Client: Which surface of the Bacteroides DUF3127 domain-containing protein does this antibody Fv cover?

Target: MIYWIFHILIRQPHPKKNLFKYITMKCETEGKILVELPATSGISKNGKEWEKREFVIETNERYHSKMRFAMYSFDGPIENPPRIGDTVKVAFTVEAREYKNNWYNEVKAHRIELVTSK

Starting design: VH: EVQLVQSGAEVKKPGSSVKVSCKASGGNFLSYIFSWVRQAPGQGLEWMGGIDGAFGTTNYAQKFQGRVTITADESTSTAYMELSSLRSEDTAVYYCARAAWFNRTYLASWGQGTLVTVSS VL: NFMLTQPHSVSESPGKTVTISCTRSSGSIGDNRVYWYQQRPGSAPTTVIYRNDKRPSGVPDRFSGSIDSSSNSASLTISGLKTEDEADYYCQSYDDSINYYVFGGGTKLTVL

Predicted structure:
Amino acid sequence: MIYWIFHILIRQPHPKKNLFKYITMKCETEGKILVELPATSGISKNGKEWEKREFVIETNERYHSKMRFAMYSFDGPIENPPRIGDTVKVAFTVEAREYKNNWYNEVKAHRIELVTSK
Amino acid sequence: EVQLVQSGAEVKKPGSSVKVSCKASGGNFLSYIFSWVRQAPGQGLEWMGGIDGAFGTTNYAQKFQGRVTITADESTSTAYMELSSLRSEDTAVYYCARAAWFNRTYLASWGQGTLVTVSS
Amino acid sequence: NFMLTQPHSVSESPGKTVTISCTRSSGSIGDNRVYWYQQRPGSAPTTVIYRNDKRPSGVPDRFSGSIDSSSNSASLTISGLKTEDEADYYCQSYDDSINYYVFGGGTKLTVL
Repeated sequence: MIYWIFHILIRQPHPKKNLFKYITMKCETEGKILVELPATSGISKNGKEWEKREFVIETNERYHSKMRFAMYSFDGPIENPPRIGDTVKVAFTVEAREYKNNWYNEVKAHRIELVTSK
Repeated sequence: EVQLVQSGAEVKKPGSSVKVSCKASGGNFLSYIFSWVRQAPGQGLEWMGGIDGAFGTTNYAQKFQGRVTITADESTSTAYMELSSLRSEDTAVYYCARAAWFNRTYLASWGQGTLVTVSS
Repeated sequence: NFMLTQPHSVSESPGKTVTISCTRSSGSIGDNRVYWYQQRPGSAPTTVIYRNDKRPSGVPDRFSGSIDSSSNSASLTISGLKTEDEADYYCQSYDDSINYYVFGGGTKLTVL
């Protein structure tokens, strides 16, 4: 199965000679923070603090769509989280999880930058 | 579970370059900043520079500006440090260390270290 | 921009208490969080205190950290000293103005 998929994914004259590489999703958007959802936190099995915060951003897209995203901090609390009203640039990935035969997407932020222009 | 596994010890001649690798497992590579910290024999820890896993933005300590190059290959979850124009004073153990972006002041995970010996 | 200064060495007897200082040269010690690492010979540093005064899982409660605004310093205190505490200890902070990690010079702890 995986070997066959590699042949398909690499449209090369000699597909078996190409090195297998992961494809990394890189998504970004910009917009204003509208909502801060309740934070959650805990201690990992290794004794490390973690924190999750979720926000809803109104994007600068043509239709001003909203996107809910999660920030995860490992090894401690989130430093300098965004505030409601901030304009930010968000880099993220999307992962799906199954729960009780339903599939849910999670938008995970990896970078948040405050836009300094007013 | 986080592991940072570094490449093996190296012996180099003065004037040459060395490139040390640091392969990360555990966590999304894009969510971390990777730093290089060196320690000469009998000396303290010295931060050399780092790289942002998501955007590849580098920051170098002034002492190493122009001699150090830090890169990342997210497809292999590997950070690299290359130090050029080696001198005997560059003999040291070179550590990689990792910080979560949203808690970036804390170097929470360290590699095992790579001894680089510069001698003629 | 700022430096962290530690004593070069400290020593104390088993069962006693030692305090290792980490003094910040400019700006306030409270502006940036302080971390403490233990390093045994031939090994990578490991954290004994994070975020000024928190212990990671597995670090004995005889290790404690504190901040003193009046002396502009952080301190690592080890009570009930054991011979296995003999190691080098480093404080570390972060300079937000230049995005540098700043290490203290390190302190060799000898348990006599």

Consultant: It lies across the target strand carrying His110 and Arg111 and the loop from Phe74 to Glu79, reaching out to Lys26 and Glu49. All structures and binding changes here are computed predictions, not measurements. Binder residues carry H: or L: for the heavy or light chain, and target residues have no prefix. Numbering is sequential along each chain.

Client: What does the first trial, H:F102S, do?

Consultant: It ranks lower than the start. In CDR-H3, H:Phe102 nestles against Met71, Ile78 and Ala109 through Ile112, and shares a backbone hydrogen bond with Glu79. The serine variant cannot be placed reliably, but a small polar side chain probably leaves that largely hydrophobic patch unfilled.

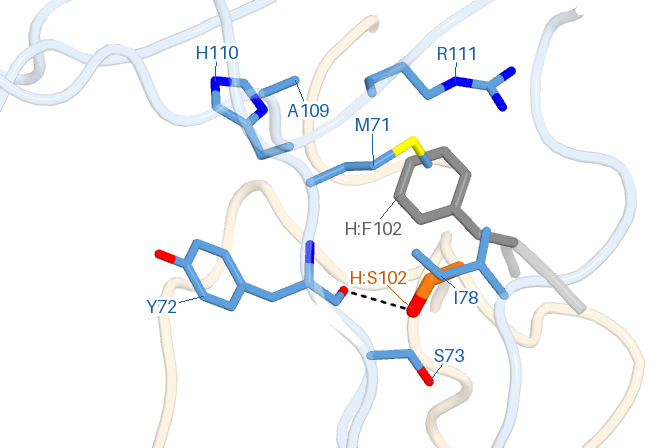
H:F102S near Met71, Ile78 and Ala109 to Arg111, with the old side chain gray, the new one orange and target residues blue. In every panel, a dashed line is a polar contact in that particular model; some don't hold up in repeat predictions, and the text doesn't count them.

Client: And H:Y106P, in the same loop?

Consultant: Computed binding goes down. H:Tyr106 rests against Asp75, and the proline variant has no dependable pose to compare. Losing the ring or constraining the backbone could be responsible.

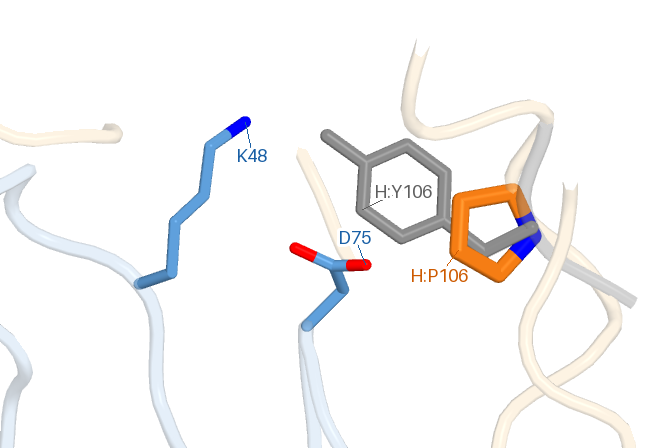
H:Y106P laid onto the earlier design's pose, beside Lys48 and Asp75.

Client: What about H:L30E/H:Y106W?

Consultant: The predicted effect is strongly negative, so the start remains the running best. H:Leu30 in CDR-H1 originally touches His110, and H:Tyr106 touches Asp75. Where their replacements sit is uncertain, and the effects of added charge and added bulk cannot be separated.

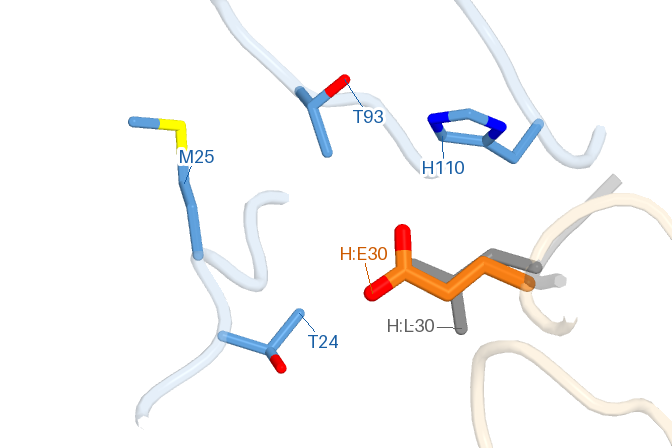
H:L30E with Thr24, Met25, Thr93 and His110.

Client: How does H:D52E fare?

Consultant: It ranks higher and becomes the running best. In CDR-H2, H:Asp52 forms a salt bridge with Arg111. Glutamate keeps the bridge and also packs against that arginine, so its extra methylene probably improves the fit. Elsewhere, H:Asn103 gains a hydrogen bond to the Phe74 backbone.

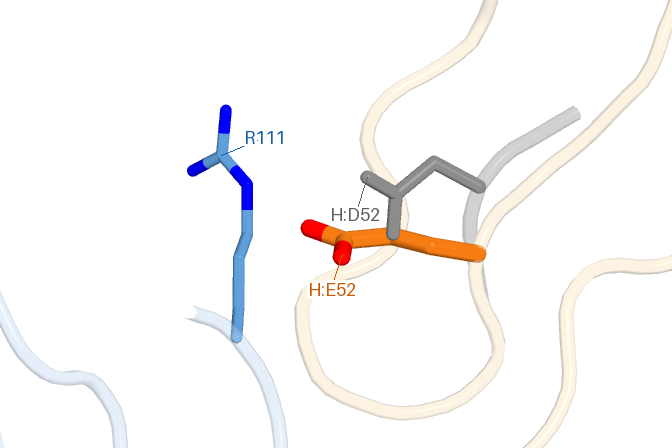
H:D52E beside Arg111.

Client: What if H:T105N is added?

Consultant: Computed binding is about level, and the edit is not kept. H:Thr105 touches and hydrogen-bonds to Glu79, whereas asparagine finds no lasting partner. L:Arg51 switches its salt bridge from Glu49 to Glu79, which may compensate.

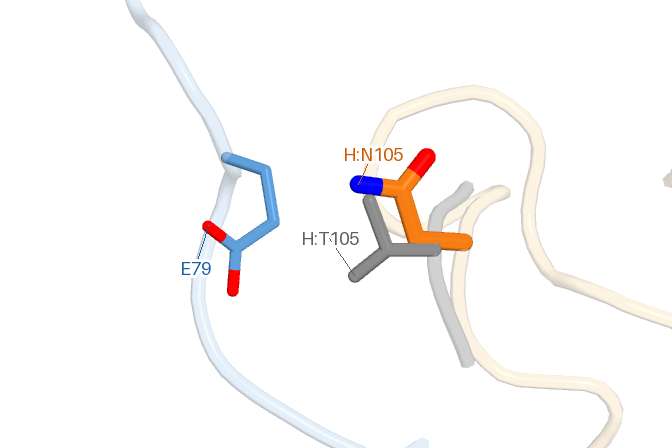
H:T105N beside Glu79.

Client: And H:F102M?

Consultant: It ranks below the running best. Methionine keeps all of phenylalanine's partners, so those contacts do not explain the drop, though a rigid ring may fill the space better here. Elsewhere, the H:Asn103 bond to Phe74 disappears, while H:Asn28 reaches His110 and H:Trp101 reaches Ile112.

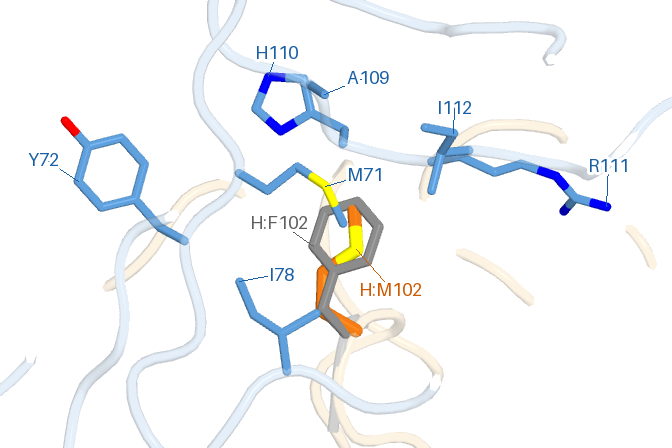
H:F102M among Met71, Tyr72, Ile78 and Ala109 to Ile112.

Client: What comes of H:A100E?

Consultant: Computed binding goes up, and the edit joins H:D52E in the running best. H:Ala100 in CDR-H3 touches only Phe74. Glutamate lies along Ser73, Phe74 and Asp75, hydrogen-bonding to the serine and to the backbone of the other two. These bonds plausibly outweigh repulsion from Asp75. Meanwhile H:Leu30 meets Thr24, H:Thr105 adds a backbone bond to Glu79, and H:Asn103 releases Phe74.

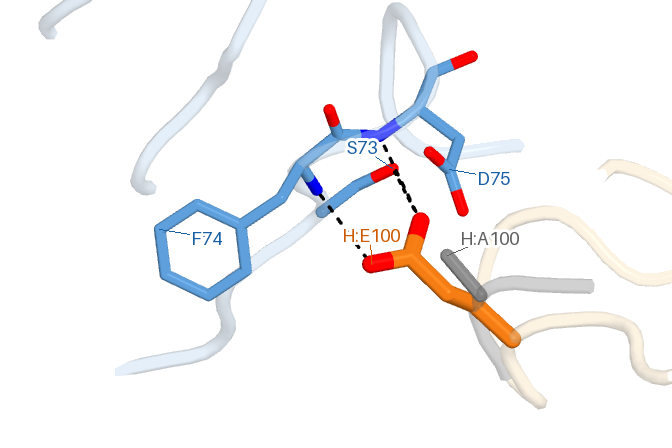
H:A100E with Ser73, Phe74 and Asp75.

Client: How about H:S31D/H:W101Y?

Consultant: The predicted effect is neutral, so neither is carried forward. H:Asp31 preserves serine's hydrogen bond to His110 and adds a salt bridge with Lys108. H:Tyr101 retains tryptophan's contact with Arg111, adding His110 and a bond to the Ile112 backbone. H:Arg98 pairs with Asp75 but approaches the like-charged Lys48, and H:Leu30 leaves Thr24. Gains and costs may cancel.

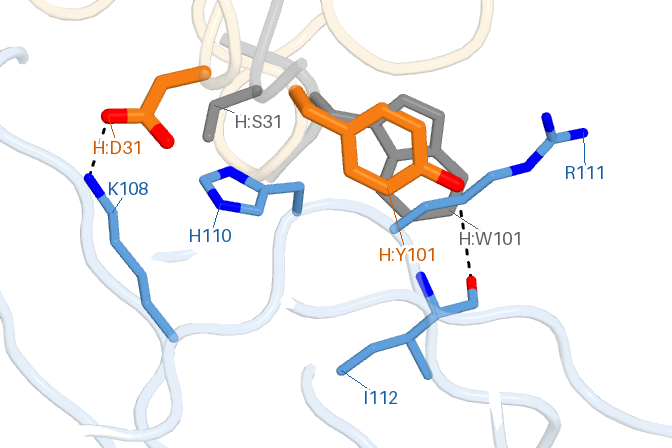
H:S31D/H:W101Y with Lys108, His110, Arg111 and Ile112.

Client: What does L:R33Y do in the light chain?

Consultant: The ranking hardly moves, and the running best stands. L:Arg33 in CDR-L1 forms a salt bridge with Glu79, which tyrosine only grazes. The bridge may be dispensable, or offset by new hydrogen bonds from L:Arg51 to the Pro77 backbone and from H:Glu74 to Thr24.

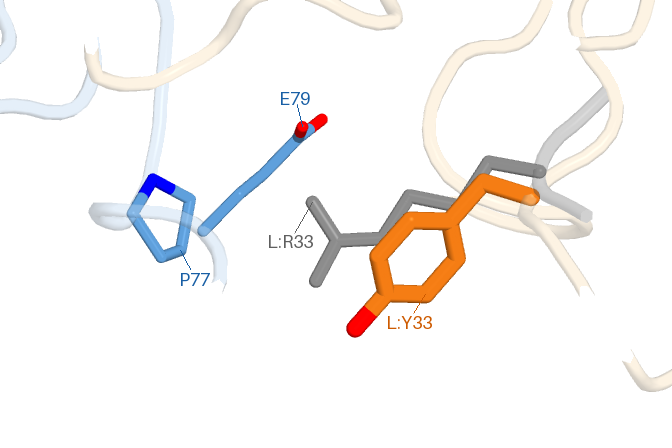
L:R33Y near Pro77 and Glu79.

Client: And H:A54I/H:W101Q?

Consultant: The predicted effect is positive, and both enter the running best. H:Ala54 in CDR-H2 touches just Arg111. Isoleucine also reaches Lys26, Ala91 and His110, and its backbone hydrogen-bonds to Lys26. H:Gln101 lies against His110 as well as tryptophan's partner, Arg111. Broader packing around the strand is a plausible cause, but neither edit is tested alone.

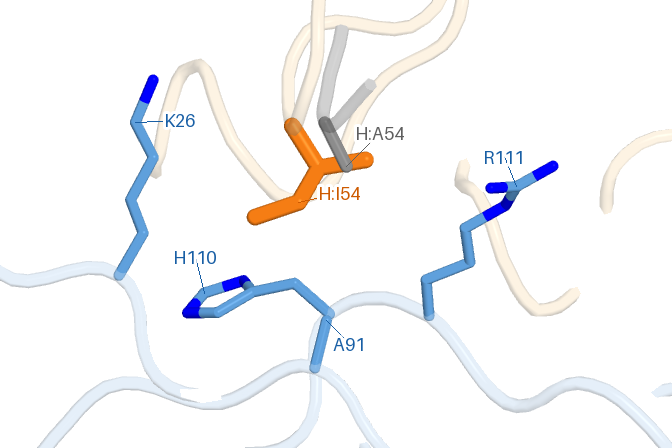
H:A54I with Lys26, Ala91, His110 and Arg111.

Client: Where does H:Q101D/H:T105Y land?

Consultant: Lower than the running best. The shorter H:Asp101 keeps His110 but loses Arg111. H:Tyr105 still leans on Glu79, but trades threonine's hydrogen bonds there for one to Asn80. The H:Arg104 backbone bond to Glu79 and the L:Arg51 bridge to Glu49 also go, although H:Arg98 pairs with Asp75. Either edit could be responsible.

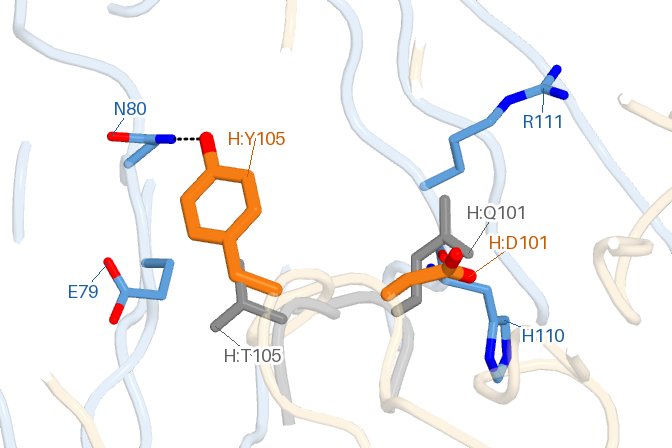
H:Q101D/H:T105Y with Glu79, Asn80, His110 and Arg111.

Client: What happens with the pairing H:F102M/L:R33Y?

Consultant: Computed binding is essentially unchanged, and neither is kept. Methionine holds phenylalanine's contacts and adds Tyr72, while L:Tyr33 again gives up the Glu79 bridge. Methionine's earlier penalty thus seems to depend on context, either the accompanying edit or those adopted since.

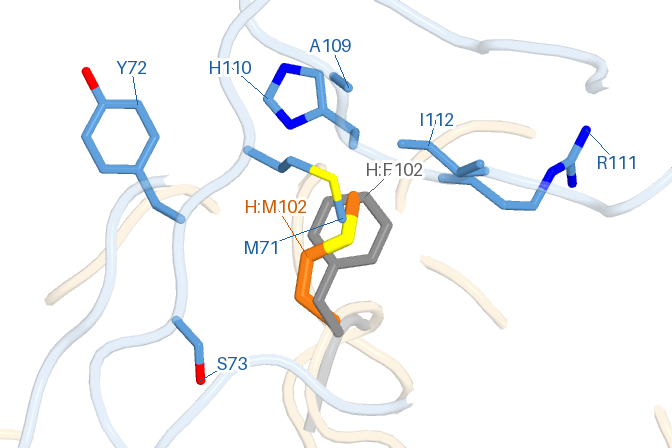
H:F102M among Met71 to Ser73 and Ala109 to Ile112.

Client: And H:N103H?

Consultant: It ranks about even and is left out. H:Asn103 bonds to the Asp75 backbone and touches Glu79. Histidine lies against Gly76, Pro77 and Glu79, bonding to Glu79 and the Pro77 backbone. One hold on this loop apparently substitutes for another.

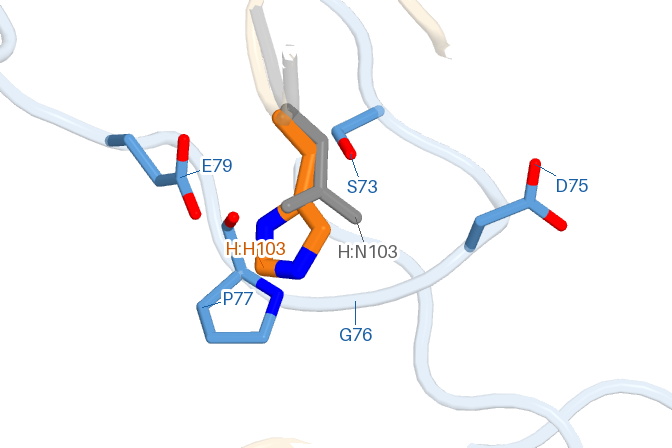
H:N103H with Ser73, Asp75, Gly76, Pro77 and Glu79.

Client: What about H:N28V?

Consultant: The predicted effect is negligible, so asparagine stays. H:Asn28 in CDR-H1 only brushes Lys108 and His110, and valine makes no consistent contact, suggesting a peripheral position.

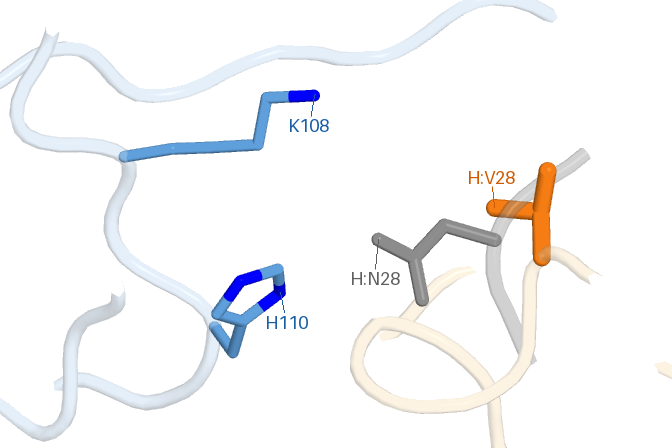
H:N28V near Lys108 and His110.

Client: Which design is best overall?

Consultant: The one carrying H:D52E/H:A54I/H:A100E/H:W101Q, which ranks far higher than the start and has a confidently predicted interface.

Its sequence: VH: EVQLVQSGAEVKKPGSSVKVSCKASGGNFLSYIFSWVRQAPGQGLEWMGGIEGIFGTTNYAQKFQGRVTITADESTSTAYMELSSLRSEDTAVYYCARAEQFNRTYLASWGQGTLVTVSS VL: NFMLTQPHSVSESPGKTVTISCTRSSGSIGDNRVYWYQQRPGSAPTTVIYRNDKRPSGVPDRFSGSIDSSSNSASLTISGLKTEDEADYYCQSYDDSINYYVFGGGTKLTVL

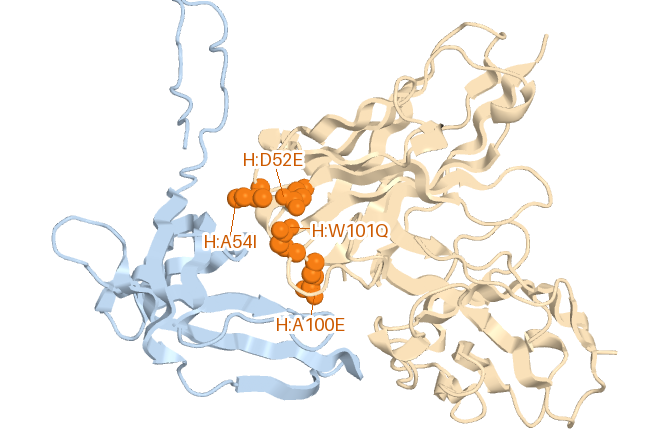
The whole final complex, with the target pale blue, the binder pale orange and side chains that differ from the start as orange spheres.

Client: So what does this target want from a binder?

Consultant: The predictions favor a large hydrophobic side chain at H:102 against Met71, Ile78 and Ile112, with phenylalanine more dependable than methionine. They favor glutamate at H:52 to pair with and pack against Arg111, and at H:100 to hydrogen-bond along Ser73 to Asp75. H:Ile54 and H:Gln101, taken together, suit the surface around His110 and Arg111.

There is some latitude at H:28, H:103, H:105 and L:33, and extra polar contacts do not by themselves raise computed binding. The predictions argue against serine at H:102, proline in place of H:Tyr106, and the combinations H:L30E/H:Y106W and H:Q101D/H:T105Y.